Biochemist: The target is a DUF2007 domain-containing protein from an unclassified Pedobacter: MKNDSGRLVQVFSGDVWKAKMIESMFLEHDLPCMVKNEHMSSIESPAVSAGGFNAAEVWVAAENAELAGQLVQEFFS

The starting antibody Fv, numbered sequentially along each chain, is: VH: QVQLQESGAEVMKPGASVKISCKATGYTFTRYYIEWMKQRPGGGLEYIGEIKMSDGYTYYNEKFKGKATFTADTSSNTAYMQLSSLTSEDSAVYYCARFGFSFSYWGQGTTLTVSS VL: DIELTQSPATLSVTPGDSVSLSCRASQSVEKFLHWYQQKSHEPPRLLIKYATESASGIPSRFSGSGSGTDFTLSINSVETEDFGMYFCGQRYSSPITFGGGTKLEIK

Structural biologist: Every structure and effect on binding here comes from computation rather than experiment.

Biochemist: Do H:E50S, H:F101L and H:S102L together reduce affinity?

Structural biologist: Yes, predicted affinity falls sharply. H:E50 in CDR-H2 forms a salt bridge with target K20 (unprefixed residues are the target's). In CDR-H3, H:F101 rests against S24, M25 and F75, while H:S102 hydrogen-bonds to E28. The variant has no reliable pose, but losing a charge, a ring and a hydroxyl together could explain the drop.

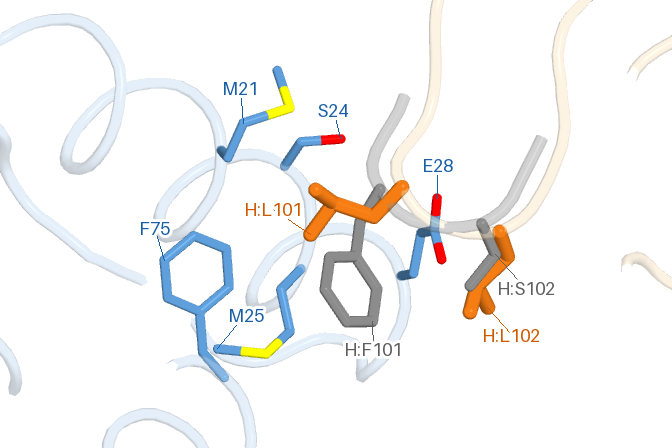
H:F101L and H:S102L overlaid on the earlier pose near S24, M25, E28 and F75, with old side chains gray, new ones orange and target residues blue. In every panel, a dashed line is a polar contact in that particular model; the discussion ignores those that don't recur across predictions.

Biochemist: Would the H:S102A, L:F32Y, L:Y92F variant bind weaker or stronger?

Structural biologist: Weaker, the prediction says. Alanine keeps only the backbone hydrogen bond to E28. In CDR-L1, tyrosine retains the phenylalanine's contact with K18 but loses F75, while L:F92 stays as peripheral as its predecessor. New contacts elsewhere, including an H:E35 salt bridge to K20, apparently cannot compensate.

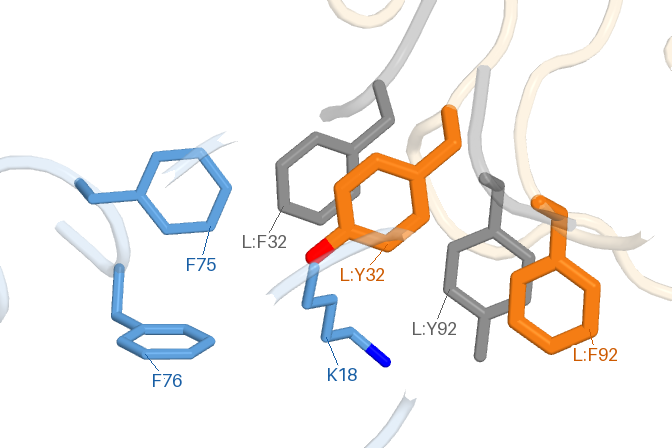
L:F32Y and L:Y92F beside K18, F75 and F76.

Biochemist: With H:Y57K, H:G100H and L:Y50Q, is binding tightened or loosened?

Structural biologist: Greatly loosened, as modelled. H:Y57 in CDR-H2 leans on H39, H:G100 skirts S24 and E28, and L:Y50 grazes M21 and F75. Two rings go, and histidine may crowd the glycine's spot, though no dependable pose confirms it.

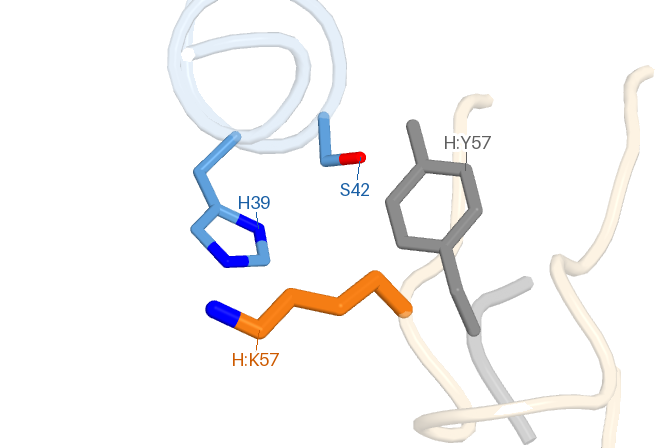
H:Y57K near H39 and S42.

Biochemist: Do H:S102G, L:E30D and L:F32Y push affinity up or down?

Structural biologist: Far down, in the prediction. Glycine removes the hydroxyl that bonds to E28, L:F32Y again alters the ring against K18 and F75, and L:E30D shortens an acid that hardly reaches K18. The placement is too uncertain to apportion blame.

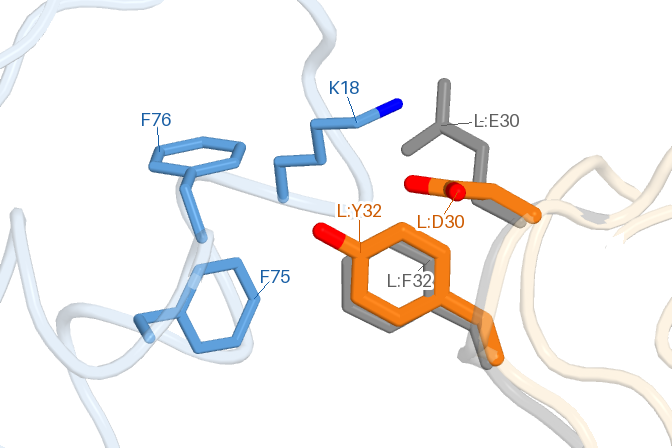
L:F32Y and L:E30D overlaid on the earlier pose near K18, F75 and F76.

Biochemist: Do H:Y33K, L:R91G and L:Y92L reduce affinity?

Structural biologist: Yes, computed affinity drops steeply, with no credible pose. H:Y33 in CDR-H1 lies against K20, where another lysine could be repelled. The two CDR-L3 swaps shrink side chains that only brush W17 and its neighbors.

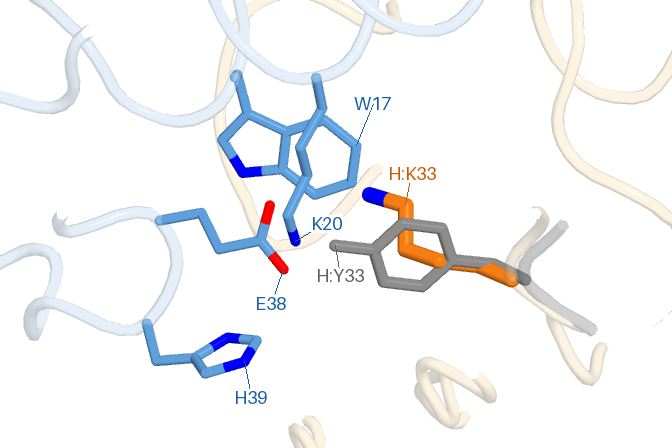
H:Y33K overlaid on the earlier pose near W17 and K20.

Biochemist: Would H:R31K, H:Y32F and H:K52D make binding weaker or stronger?

Structural biologist: Weaker, by prediction. The first two are conservative changes against L27. H:K52, however, pairs with E23 and E38, so aspartate would face two acids. Repulsion is plausible, although the new pose is unresolved.

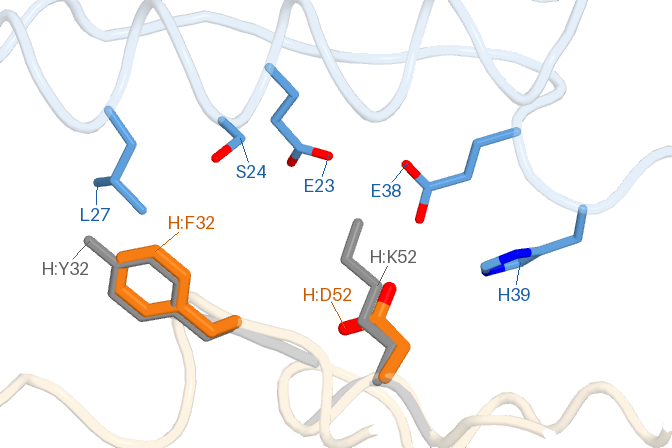
H:K52D and H:Y32F overlaid on the earlier pose near E23, L27 and E38.

Biochemist: With H:E50K, H:S102D and L:S93N, does binding tighten or loosen?

Structural biologist: It is predicted to loosen greatly. Lysine replaces the acid paired with K20, and aspartate replaces the serine bonded to E28, presumably setting like charges together twice. L:S93 only skims W17. No trustworthy pose emerges.

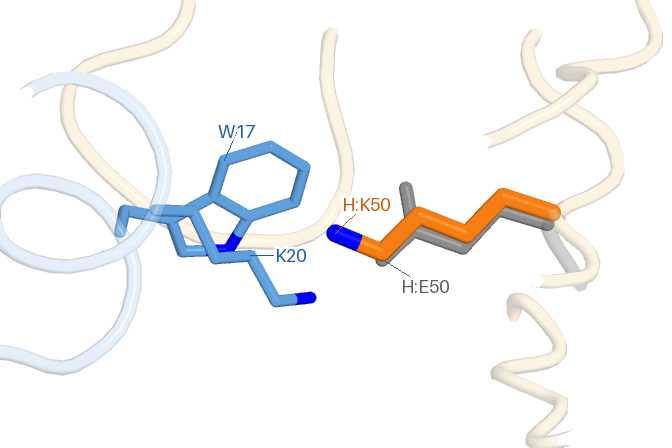
H:E50K overlaid on the earlier pose near W17 and K20.

Biochemist: Which way do H:Y32F, H:Y33H and L:Y50F move affinity?

Structural biologist: Down, as computed. H:F32 still meets L27, H:H33 still meets K20, and L:F50 in CDR-L2 sits more fully against M21 and F75. These contacts don't explain the loss.

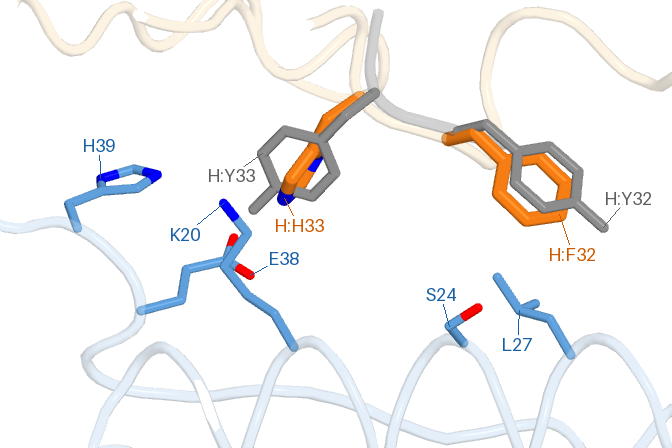
H:Y33H and H:Y32F beside K20 and L27.

Biochemist: Do H:Y57R, H:S102G and L:S93F reduce affinity?

Structural biologist: Yes, the expected loss is large. The ring against H39 again becomes a positive side chain, the hydroxyl bonded to E28 disappears, and bulk arrives near W17. Without a firm pose, any could be responsible.

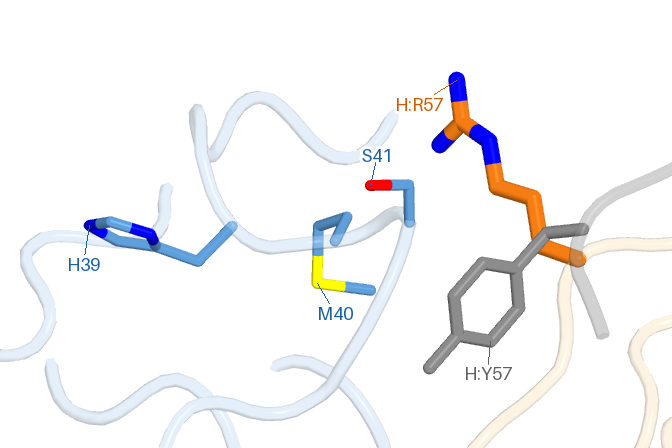
H:Y57R near H39, M40 and S41.

Biochemist: Would the H:F101H, L:R91M, L:Y92F variant bind weaker or stronger?

Structural biologist: Much stronger, the prediction says, so it becomes the working design. Histidine keeps the phenylalanine's contacts with S24, M25 and F75, and trades a backbone hydrogen bond to E28 for packing against it. L:M91 settles onto W17, which arginine only grazed, and L:F92 closes onto K18.

The pose shifts: H:E35 and framework H:Y47 also meet W17, and H:E35 pairs with K20. The H:K52–E38, H:D55–H39 and L:S94–W17 contacts go. Methionine may suit the tryptophan while removing a positive charge near K20, but no swap is tested alone.

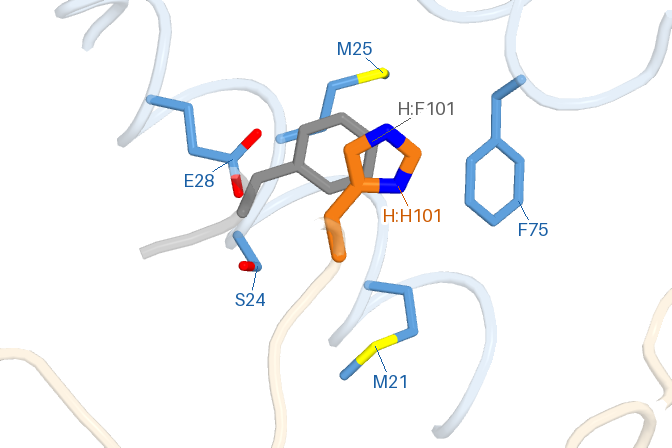
H:F101H among M21, S24, M25, E28 and F75.

Biochemist: With H:Y32L, H:Y33F and H:S102N added, is binding tightened or loosened?

Structural biologist: Seemingly neither in the prediction, so they aren't kept. Leucine gives up L27, but H:F33 extends from K20 to V16 and N37, and asparagine preserves a hydrogen bond to E28. Gains and losses may cancel.

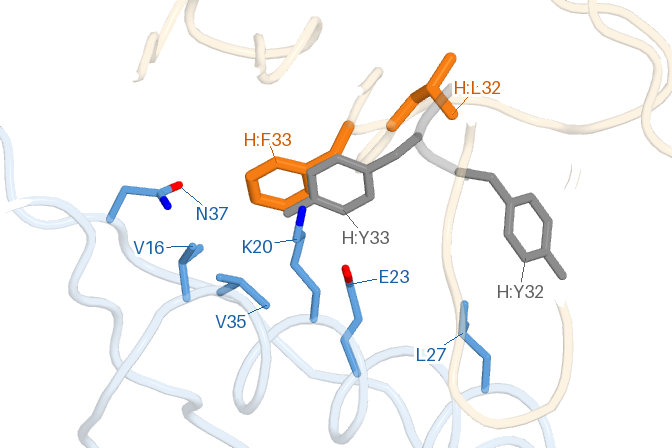
H:Y33F and H:Y32L near V16, K20, L27 and N37.

Biochemist: Do H:K52Y, H:Y57E and H:F99L push affinity up or down?

Structural biologist: Steeply down, as modelled. In the working design, H:K52 pairs with E23, H:Y57 lies against N37 and M40, and H:F99 against W17. The variant docks differently, with H:Y52 and H:E57 at K2 and H:L99 bonded backbone to backbone with S5. That N-terminal segment seems a poor substitute for the helical face.

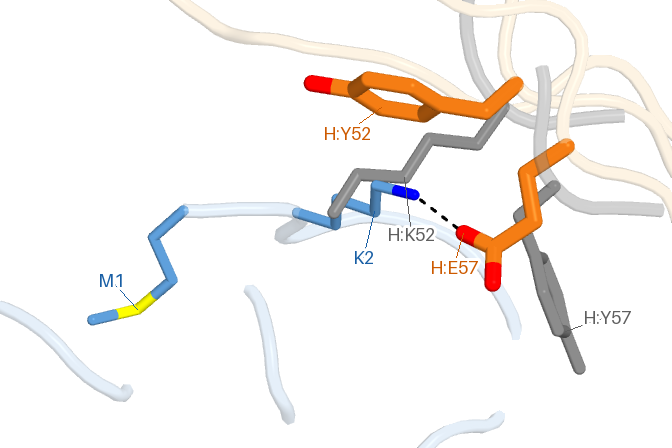
H:Y57E and H:K52Y near M1 and K2, with the old binder overlaid on the new pose.

Biochemist: Do H:T58P, H:Y59S and L:F92L reduce affinity?

Structural biologist: No, predicted affinity holds steady, and the working design stays. In CDR-H2, proline barely reaches S42, while serine trades a faint N54 contact for a hydrogen bond to S42. Leucine loses the ring's packing on K18, perhaps offset by that bond and a restored one from H:D55 to H39.

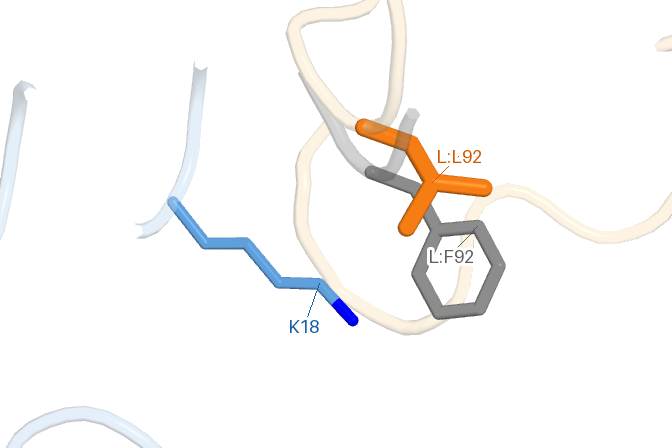
L:F92L beside K18.

Biochemist: Would H:Y32R, H:Y33N and H:G100S make binding weaker or stronger?

Structural biologist: Weaker, by prediction. Arginine leaves L27 to pair with E23, while H:K52 switches from E23 to E38 in a shifted pose. Asparagine barely reaches K20, and serine, like glycine, makes only glancing contacts. Losing the ring against K20 may matter, as may the broken backbone bond from L:S94 to D15.

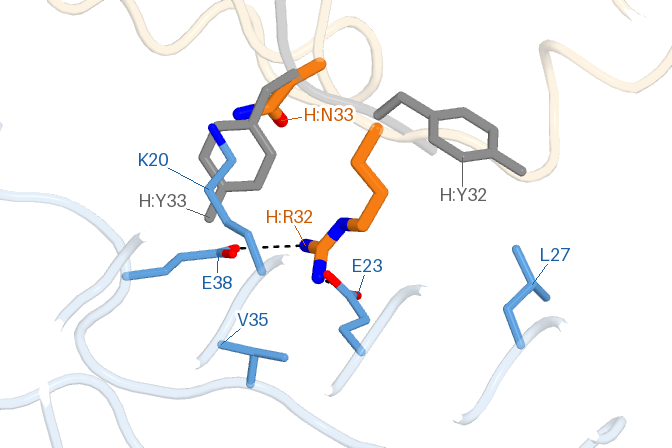
H:Y32R and H:Y33N near K20, E23, L27 and E38.

Biochemist: With H:S54G, H:F103Y and L:A55L, is binding tightened or loosened?

Structural biologist: Tightened, as computed, and all three are kept. None of the old residues steadily touches the target, and of the new ones only H:Y103 in CDR-H3 brushes S24. Elsewhere, H:F29 replaces H:Y32 against L27, H:Y57 hydrogen-bonds to N54, and H:K52 lets go of E23. The benefit may be indirect, through loop shape.

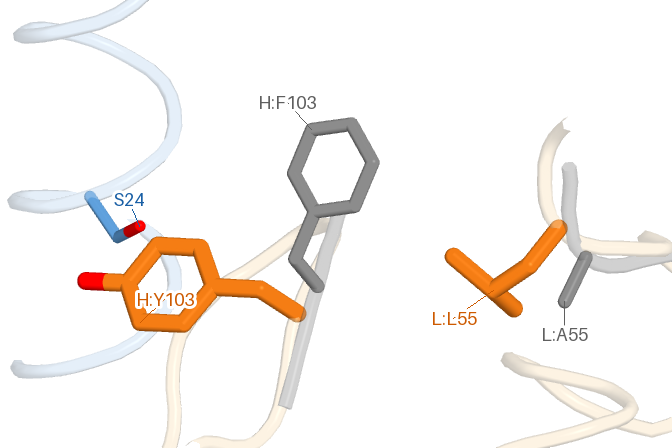
H:F103Y and L:A55L, with target S24.

Biochemist: Which design is best overall?

Structural biologist: That one, predicted to bind far more strongly than the start. It carries H:S54G, H:F101H, H:F103Y, L:A55L, L:R91M and L:Y92F: VH: QVQLQESGAEVMKPGASVKISCKATGYTFTRYYIEWMKQRPGGGLEYIGEIKMGDGYTYYNEKFKGKATFTADTSSNTAYMQLSSLTSEDSAVYYCARFGHSYSYWGQGTTLTVSS VL: DIELTQSPATLSVTPGDSVSLSCRASQSVEKFLHWYQQKSHEPPRLLIKYATESLSGIPSRFSGSGSGTDFTLSINSVETEDFGMYFCGQMFSSPITFGGGTKLEIK

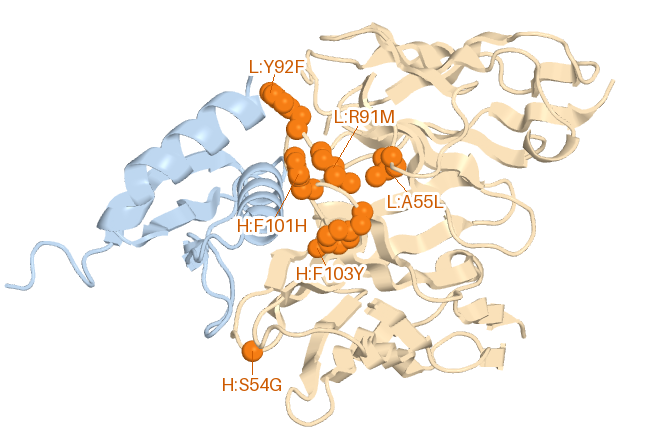
The final complex, with the target pale blue, the binder pale orange and side chains that differ from the start as orange spheres.

Biochemist: What does this target want from a binder?

Structural biologist: The predictions favor enclosing W17 with mostly aromatic and nonpolar side chains: H:Y47, H:F99, L:M91 and L:I96. For K20, they favor acids at H:E35 and H:E50, with a ring at H:33. Farther along that helix, H:H101 covers S24, M25 and E28 and reaches F75, H:F29 meets L27, and H:102 suits a neutral hydrogen-bond donor to E28, serine or possibly asparagine. Light-chain rings L:F32, L:Y50 and L:F92 share K18 and F75, while H:Y57 and L:S94 add hydrogen bonds to N54 and D15.

They disfavor variants that put positive charge near K20 or negative charge near E23 and E28, remove the hydrogen-bonding side chain at H:102, or replace H:Y57 with a charged residue. Since every round combines swaps, these preferences remain inferences.